# Designing a minibinder against a DUF1731 domain

A tryptophan on one of the target's helices offers the largest ring system in this binding site. Nearby lie a strand flanked by arginines, a helix rich in greasy side chains and a loop full of glycines. The target is a DUF1731 domain-containing protein from Hemiptera, possibly just one domain of it, and the binder is a 67-residue miniprotein. Every structure here comes from a model, and every effect on binding is computed from those structures, not measured.

Target sequence: MGAPFDFLSDLVHKWEDASQLPGTGVRRVTVRSGVVLGRSGGMVKQLYLPFFLGMGGPVASGTQYMPWIHIRDMCELLLFAVENDHVTGVLNGVAPQVITNQEFTTAFARAMMRPAFIPLPEFVVNIMFGEERAKIMTQGQKVIPKRVLEYKFPYKYPDIISATRQVSTLFYKAPF

Starting binder: DELFKLLVEPGGFFTIDFDLLKKFPKEYAKAMKKKIEKLKKSDDENIKLIGKGAEIALERALKKLKQ

Predicted structure:
């Protein structure tokens, strides 16, 4: 008996293989998330203290694209896919504003009212976030939510300025 | 491996197969609930919230299946 045989990943791979047949009629929704921005987790949680101390900065060069989504919009997108029967296939769970890591850094630093001119080398990012998350943050891809926009999903935080303000404020009472 | 990590971490996948849910509702829902409970117990609030959202989504999908 293989110890990790009950992994959901193994089940998903088997379903993907079965769904490669033409004319399936199978309704399957896969949401690929960008970097999820939330007040108490992920990248925002790890970067909060350095940025608060004025020691923040872009990851590596900062010129790489950073696909991102606010946690509220990520959760709402999952519900949207379930509730709207015409939604199917792979969705890019990212906000519609395409940004670089430098643009994120600038928006987050502004929301924190702190300078952010100390770049984080890749090896520090690997230590802080683990190797696999660090690759997402350092290698960058330009990702657009083509199908999510075609379905007219109503983003609450489509722009990085509103999103970084929400995740950095201590007075904001939100369920996220 | 990477799909499971991505389901619970930034840059991941979340997948619902409605046809498999229809064909094997008990088995598929049980597997999804097991994973969702792991997410809901995470130390990372983003992952915990994604788990709560996924739980609501699964419950809504099951409810629609009965209709």
């Amino acid at each position: 008996m293989g110890a990790p045989f009950d992994f959901l990943s193994d089940l998903v791979h088997k379903w993907e293989d079965a769904s490669q047949l033409p004319g399936t009629g199978v309704r399957r929704v896969t949401v690929r998330s960008g970097v999820v921005l939330g007040r108490s987790g992920g990248m925002v949680k790890q970067l909060y203290l350095p940025f608060f101390l004025g020691m923040g900065g872009p990851v590596a060069s900062g010129t790489q694209y950073m696909p991102w989504i606010h946690i509220r919009d990520m959760c709402e997108l999952l519900l949207f896919a379930v509730e709207n029967d015409h939604v199917t296939g792979v969705l890019n769970g990212v906000a519609p504003q395409v940004i670089t890591n430098q643009e994120f850094t600038t928006a987050f630093a502004r929301a924190m009212m702190r300078p952010a001119f100390i770049p984080l080398p890749e090896f520090v990012v690997n230590i802080m976030f683990g190797e696999e998350r660090a690759k997402i943050m350092t290698q960058g891809q330009k990702v657009i939510p083509k199908r999510v926009l075609e379905y007219k999903f109503p983003y609450k935080y489509p722009d990085i300025i509103s999103a970084t303000r929400q995740v950095s404020t201590l007075f904001y009472k939100a369920p996220f | 491996d990477e799909l499971f990590k991505l389901l619970v971490e930034p840059g991941g996948f979340f997948t619902i197969d409605f046809d498999l849910l229809k064909k094997f509702p008990k088995e598929y829902a049980k597997a999804m609930k097991k994973k969702i409970e792991k997410l809901k117990k995470s130390d990372d609030e983003n992952i915990k919230l994604i788990g709560k959202g996924a739980e609501i989504a699964l419950e809504r999908a099951l409810k629609k299946l009965k209709q």

The binder begins with a long loop, followed by one strand and three helices. Its strand pairs with the target's strand around Val29 and Val31, while its third helix lies across the target's Ile71, Leu79 and Glu83. Each candidate makes one or more swaps in the baseline, the best design so far, and is compared with it.

## F14Q and R60N

What happens when the binder's Phe14, in the strand, becomes glutamine and its Arg60, in the third helix, becomes asparagine?

Prediction: The pair sharply diminishes binding, and the baseline stays.

Phe14 shares a backbone hydrogen bond with the target's Val31 and rests its ring on Leu78, while Arg60 forms a salt bridge with the target's Glu83. The candidate has no reliable placement on the target. Glutamine is a polar substitute for a greasy ring, and asparagine is too short and uncharged to replace arginine, so either swap could be responsible.

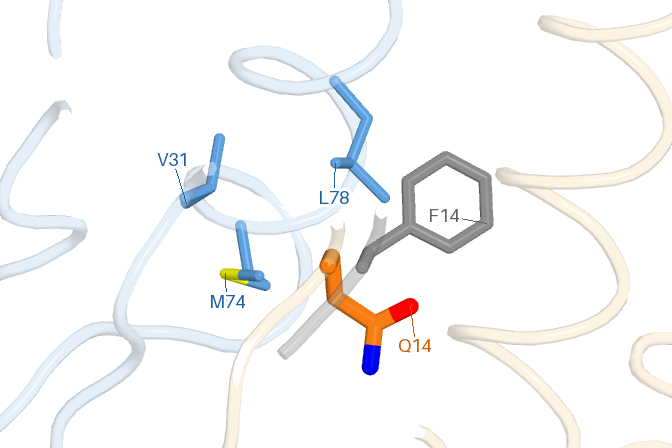
F14Q beside the target's Val31, Met74 and Leu78, with the old side chain in gray, the new one in orange and target residues in blue. These views use one predicted model apiece and draw its polar contacts as dashes; some don't hold up in repeat predictions, and the text doesn't count them.

## F4V

How does the binder respond to valine in place of Phe4, in its opening loop?

Prediction: Binding is essentially unchanged, so Phe4 remains.

Neither side chain holds a consistent contact with the target in this pose, which may be why the ring is not missed. A salt bridge appears between the binder's Asp17 and the target's Arg28, without a net benefit.

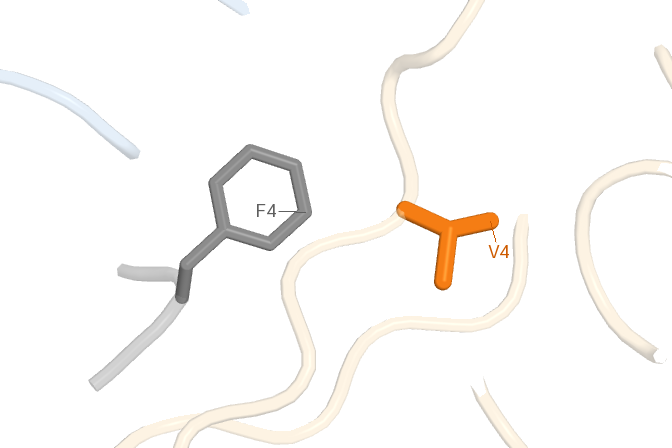
F4V, with the old binder overlaid on the new pose and no target residue near enough to draw.

## F18Y and D19V

In the binder's first helix, what comes of turning Phe18 into tyrosine and Asp19 into valine?

Prediction: This candidate is far less likely to bind, by the model, and is set aside.

Phe18 makes a backbone hydrogen bond with the target's Arg27 and nestles against Arg27, Val29 and Val82. The binder's Asp19 leans on the target's Val26. After the swaps, the model cannot settle on a pose. A hydroxyl may fit poorly among the valines, or the aspartate's polar group may be missed, but the two effects cannot be separated.

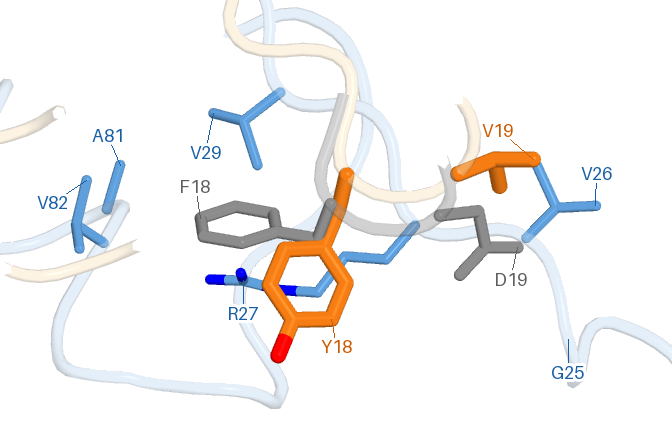
F18Y and D19V near the target's Val26, Arg27, Val29 and Val82.

## L6Q

Does it matter if Leu6, in the binder's opening loop, becomes a polar glutamine?

Prediction: The candidate is expected to bind about as well as the baseline, which is retained.

Position 6 has no lasting hold on the target either way. Elsewhere, the binder's Glu9 loses its salt bridge with the target's Arg133, and its Leu49 leaves the target's Phe176. Those contacts therefore look dispensable.

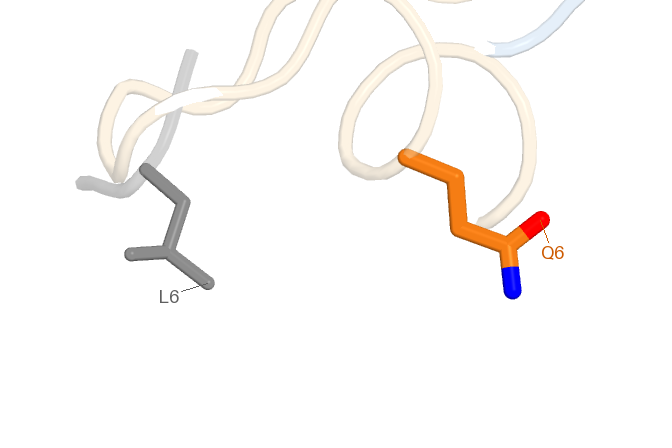
L6Q, with the old binder superimposed on the new pose and no target residue within drawing range.

## L20P and Y28F

Suppose the binder's Leu20, in the first helix, becomes proline, and its Tyr28, in the second, becomes phenylalanine. What follows?

Prediction: A much weaker binder is expected, and neither swap is kept.

Both original side chains lie against the target's Trp15, and the candidate finds no convincing pose. Proline lacks the backbone NH that helices use for hydrogen bonding and could distort this one, while phenylalanine removes only a hydroxyl. Proline is thus the likelier cause, although it is not tested alone.

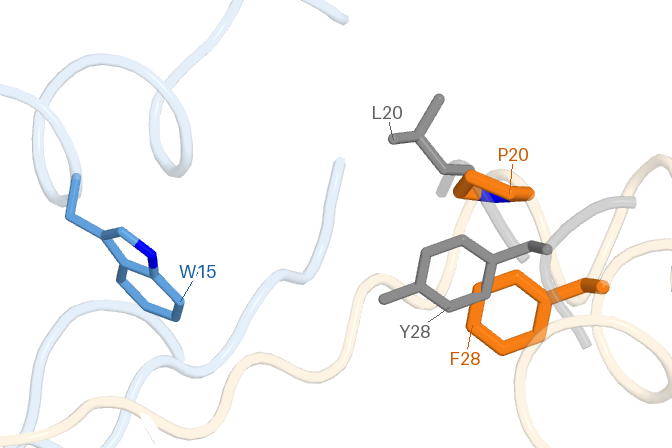
L20P and Y28F next to the target's Trp15.

## L49E

What is the effect of a charged glutamate in place of Leu49 in the binder's third helix?

Prediction: The swap boosts binding, and L49E enters the baseline.

Leucine touches the target's Ile71 and Phe176, whereas glutamate keeps only Ile71. The binder's Pro10 also picks up the target's Arg133. Glutamate's carbon stem can rest on a greasy neighbor while its charged tip faces water, which might suit this spot, but the contacts do not clearly explain the gain.

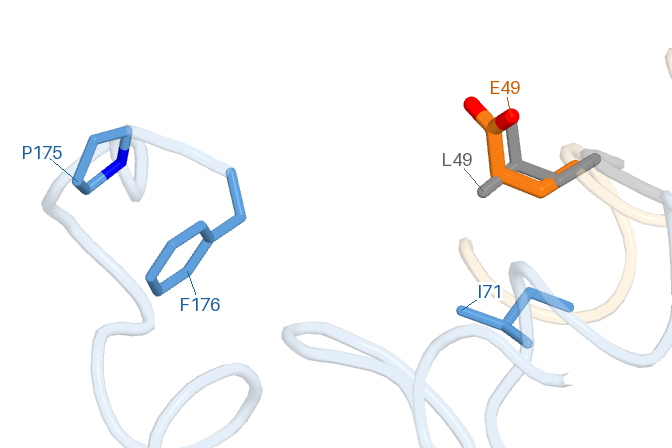
L49E with the target's Ile71, Pro175 and Phe176.

## D19K

How does the binder fare when the charge at position 19, in its first helix, is reversed?

Prediction: Lysine diminishes binding, so the baseline keeps Asp19.

In the baseline, Asp19 touches the target's Val26 and hydrogen-bonds to the backbone of Arg27. Lysine only grazes the target's Leu21, Val26 and Arg27, and the binder's Phe18 slips off the target's Val29. A short hydrogen-bond acceptor seems to seat this helix better than a long positive chain, and the earlier valine also lacks such an acceptor.

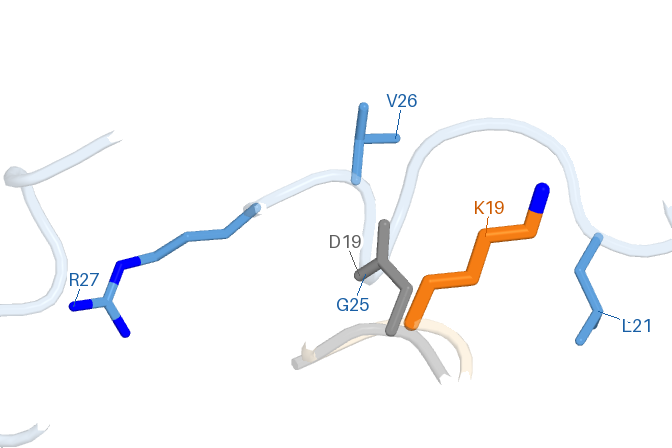
D19K near the target's Leu21, Gly25, Val26 and Arg27.

## D17Y

What if Asp17, at the end of the binder's strand, becomes tyrosine?

Prediction: Binding is greatly diminished, and the swap is dropped.

Asp17 sits against the target's Arg28, a natural partner for an acid. With tyrosine, no dependable pose emerges. The ring may crowd the junction between the binder's strand and first helix, and it also gives up the complementary charge.

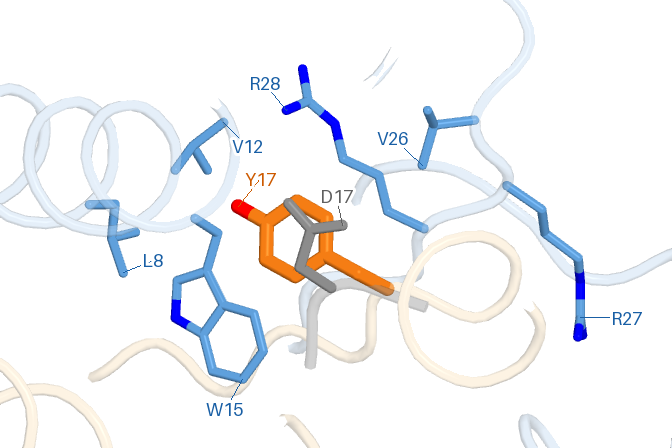
D17Y among the target's Trp15, Val26, Arg27 and Arg28.

## F13R

What does arginine do in place of Phe13 in the binder's strand?

Prediction: By the model, this candidate is more likely to bind, and F13R is carried forward.

Both side chains lie against the target's Thr30 and Arg32. Meanwhile, the binder's Pro10 loses the target's Arg133, and its Gly12 loses a backbone hydrogen bond to the target's Ser33. Arginine's long stem may cover this polar face of the strand with a more water-friendly tip. Still, it puts like charges together, and the contacts leave the improvement unexplained.

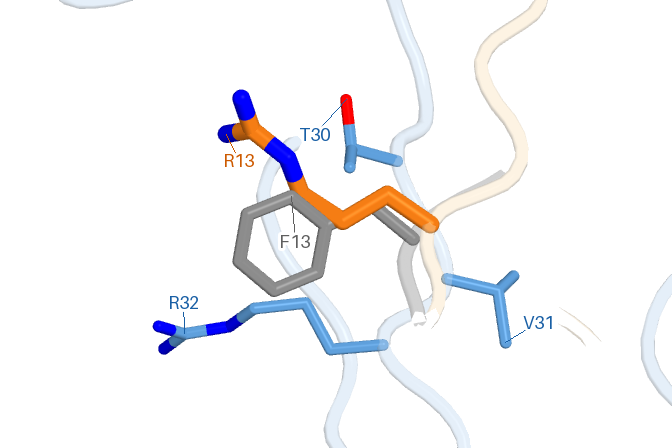
F13R alongside the target's Thr30, Val31 and Arg32.

## F14A and D19M

Now the binder's Phe14, in the strand, becomes alanine, and its Asp19, in the first helix, becomes methionine. How does the pair perform?

Prediction: The candidate is expected to be a far weaker binder, leaving the baseline in place.

The model no longer docks it with any certainty. Alanine removes the ring that covers the target's Leu78, and methionine cannot reproduce aspartate's hydrogen bond to the backbone of the target's Arg27. Both positions feature in earlier setbacks, and either could account for this one.

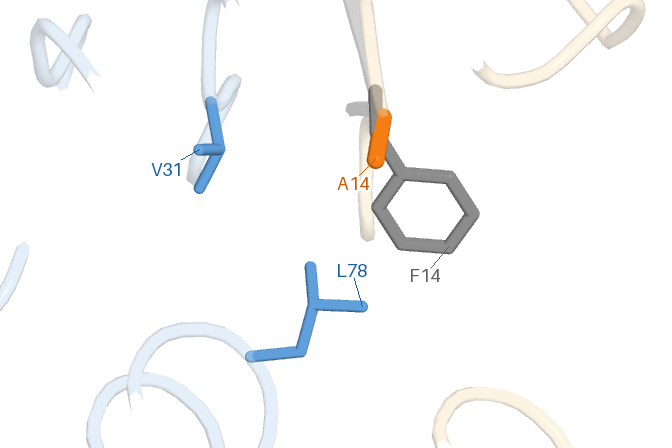
F14A beside the target's Val31 and Leu78.

## T15Y

What results from exchanging Thr15, in the middle of the binder's strand, for tyrosine?

Prediction: The swap makes binding much less likely, by the model, so threonine stays.

Thr15 touches the target's Arg28 and Thr30 and forms a hydrogen bond with the latter. The tyrosine version yields no trustworthy pose. Threonine is compact and favors strands, whereas tyrosine carries its hydroxyl much farther out, probably too far to serve the same partner.

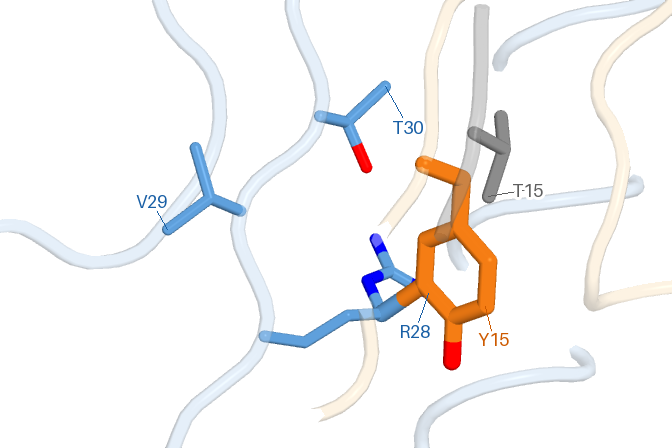
T15Y opposite the target's Arg28, Val29 and Thr30.

## L7V and F14Y

What happens with valine for Leu7 in the binder's opening loop, together with tyrosine for Phe14 in its strand?

Prediction: Together they boost binding, and both join the baseline.

Leu7 only brushes the target's Ser33, Val36 and Met74, and valine is just as loosely placed by Gln141. Tyr14 preserves the backbone bond to the target's Val31, but its ring meets Met74 instead of Leu78.

The pose shifts as well. The binder's Pro10 trades the target's Val35 for Glu132, and the binder's Asp44 replaces its Glu9 as salt-bridge partner to the target's Arg133. Neither swap can take sole credit, but position 14 evidently accepts a second kind of aromatic ring.

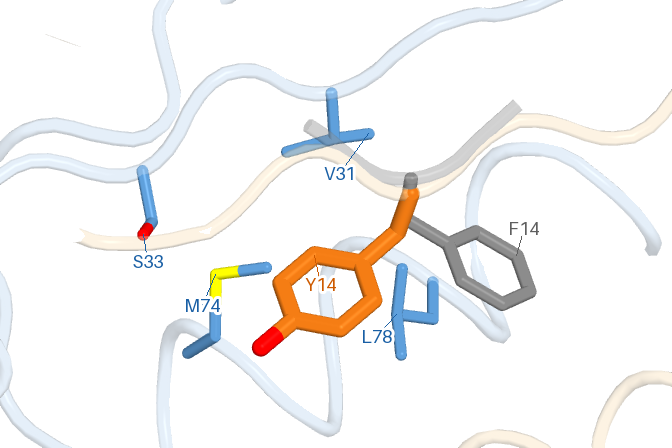
F14Y near the target's Val31, Ser33, Met74 and Leu78.

## P10K

How does lysine compare with Pro10, in the loop just before the binder's strand?

Prediction: A weaker binder is expected, and Pro10 is retained.

Proline fits against the target's Glu132, Arg133 and Ile136, while lysine makes only glancing contact with Glu132 despite their opposite charges. The pose moves, separating the binder's Ala57 from the target's Leu78 and breaking a hydrogen bond from the binder's Lys64 to the backbone of the target's Glu83. Compact, nonpolar packing appears more useful here than a flexible charge.

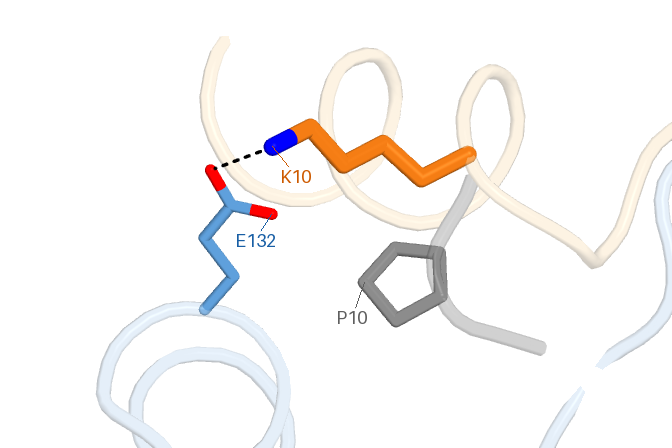
P10K by the target's Glu132, with the old binder overlaid on the new pose.

## L6G

What comes of removing the side chain of Leu6 in the binder's opening loop?

Prediction: Glycine boosts binding, and L6G becomes part of the baseline.

Neither residue engages the target consistently, but the pose changes. The binder's Phe4 now reaches the target's Pro67 and Val143, and its Pro10 leaves the target's Glu132 and gains Gly34. The binder's Lys64 loses its backbone partner at the target's Glu83. Glycine allows backbone angles that leucine and glutamine disfavor, so it may let the loop settle onto the target.

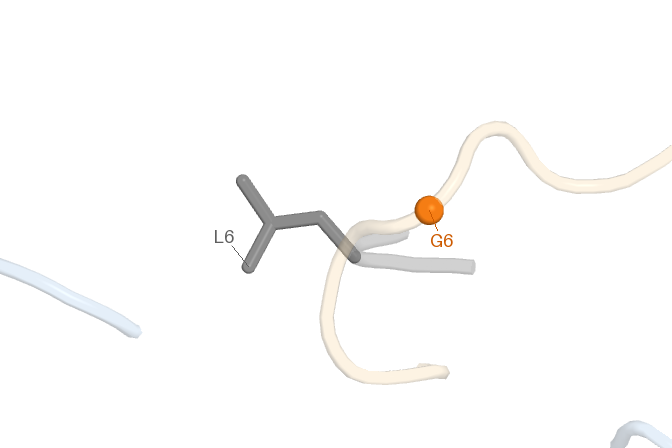
L6G, with the old binder laid over the new pose and no target residue close enough to show.

## A54M

What does a longer methionine do in place of Ala54 in the binder's third helix?

Prediction: Binding stays about level, and the baseline is unchanged.

Alanine scarcely reaches the target's Leu78, whereas methionine rests against it. The binder's Asp19 also gains packing and a backbone-to-backbone bond with the target's Arg27. There seems to be room for a larger side chain, but the added contact brings no clear reward.

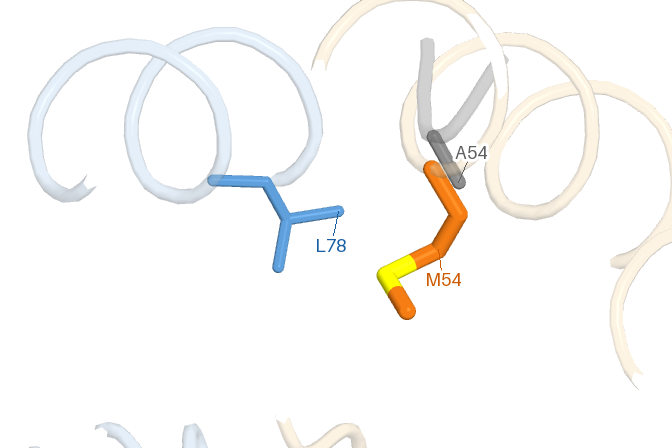
A54M facing the target's Leu78.

## P10I

What about a branched isoleucine for Pro10 in the binder's opening loop?

Prediction: The candidate is about as likely to bind, by the model, so proline remains.

Isoleucine keeps proline's contacts with the target's Gly34, Val35 and Ile136, and its backbone adds hydrogen bonds to Ser33 and Arg133. As the pose shifts, the binder's Val8 meets the target's Arg32, but its Phe4 leaves the target's Pro67 and Val143. The gains and losses may cancel. Set beside lysine, this suggests that nonpolar packing matters more than proline's ring itself.

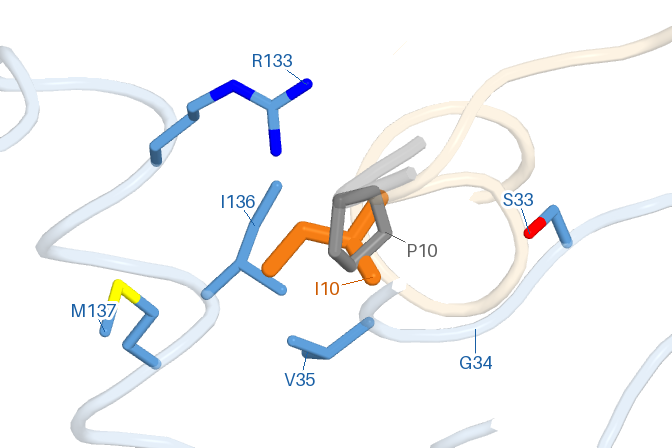
P10I among the target's Ser33, Gly34, Val35, Arg133 and Ile136.

## I47D

How does the binder's third helix take an aspartate in place of Ile47?

Prediction: There is no appreciable change in binding, and the swap is not adopted.

Neither side chain has a regular partner on the target, which probably explains the tolerance. Nearby, the binder's Asn46 loses a hydrogen bond to the backbone of the target's Gly41, while its Ala57 and Lys64 gain contacts with the target's Leu79 and Glu83, respectively.

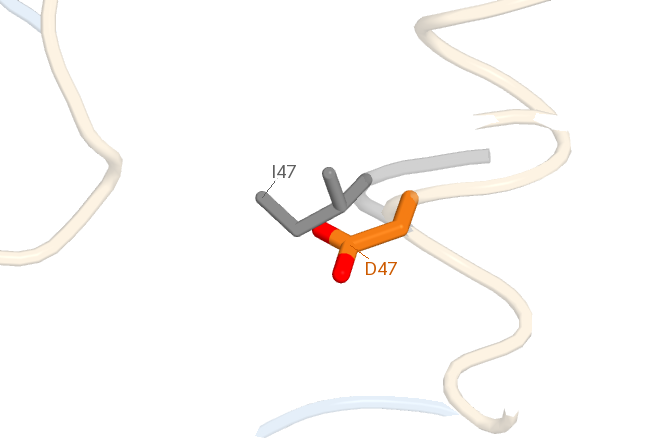
I47D, with no target residue near enough to be drawn.

## A54L

What happens when Ala54, in the binder's third helix, becomes leucine?

Prediction: It is expected to be neither a stronger nor a weaker binder, so alanine stays.

Like methionine, leucine closes the gap to the target's Leu78, and the binder's Asp19 draws closer to the target's Arg27. The binder's Phe18 also reaches the target's Ala81. With both greasy replacements giving the same result, filling this space seems optional.

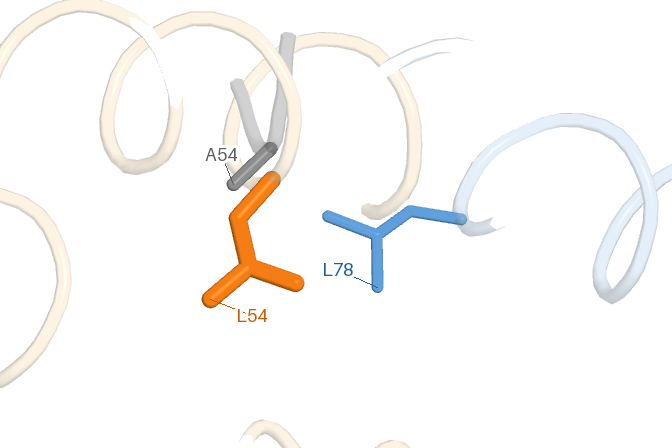
A54L next to the target's Leu78.

## What this target wants from a binder

The best design carries L6G, L7V, F13R, F14Y and L49E. It is predicted to be a much stronger binder than the starting design, with a confidently modelled interface.

Final binder: DELFKGVVEPGGRYTIDFDLLKKFPKEYAKAMKKKIEKLKKSDDENIKEIGKGAEIALERALKKLKQ

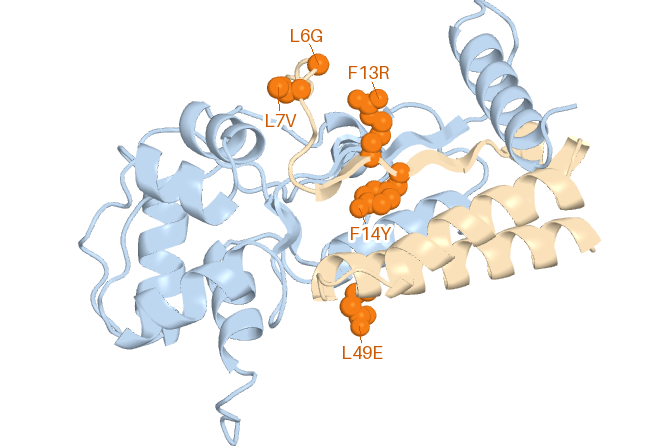
The whole final complex, with the target in pale blue, the binder in pale orange and the side chains that differ from the start as orange spheres.

The predictions favor a binder strand whose backbone pairs with the target's Val29, Val31 and Ser33. Along that strand, they favor arginine over phenylalanine at position 13, an aromatic ring at 14 near the target's Met74 and Leu78, threonine at 15 for the target's Thr30, and aspartate at 17 beside the target's Arg28. Just beyond, the binder's Asp19 bonds to the backbone of the target's Arg27. The binder's Phe18 against the target's Val29 and Val82, and its Leu20 against the target's Trp15, also look worth keeping, though they are changed only in paired swaps.

In the opening loop, the model prefers glycine at 6, which apparently lets the binder's Phe4 reach the target, and a nonpolar proline or isoleucine at 10. In the third helix it prefers glutamate to leucine at 49 and is indifferent to the swaps tried at 47 and 54. That helix also retains Asn46, bonded to the target's backbone at Val36 and Gly41, and Arg60 and Lys64, paired with the target's Glu83 and Asp85.

The predictions argue against tyrosine at binder positions 15 and 17, and against lysine at 10 and 19. Less directly, they warn against losing the ring at 14 or putting proline in the first helix.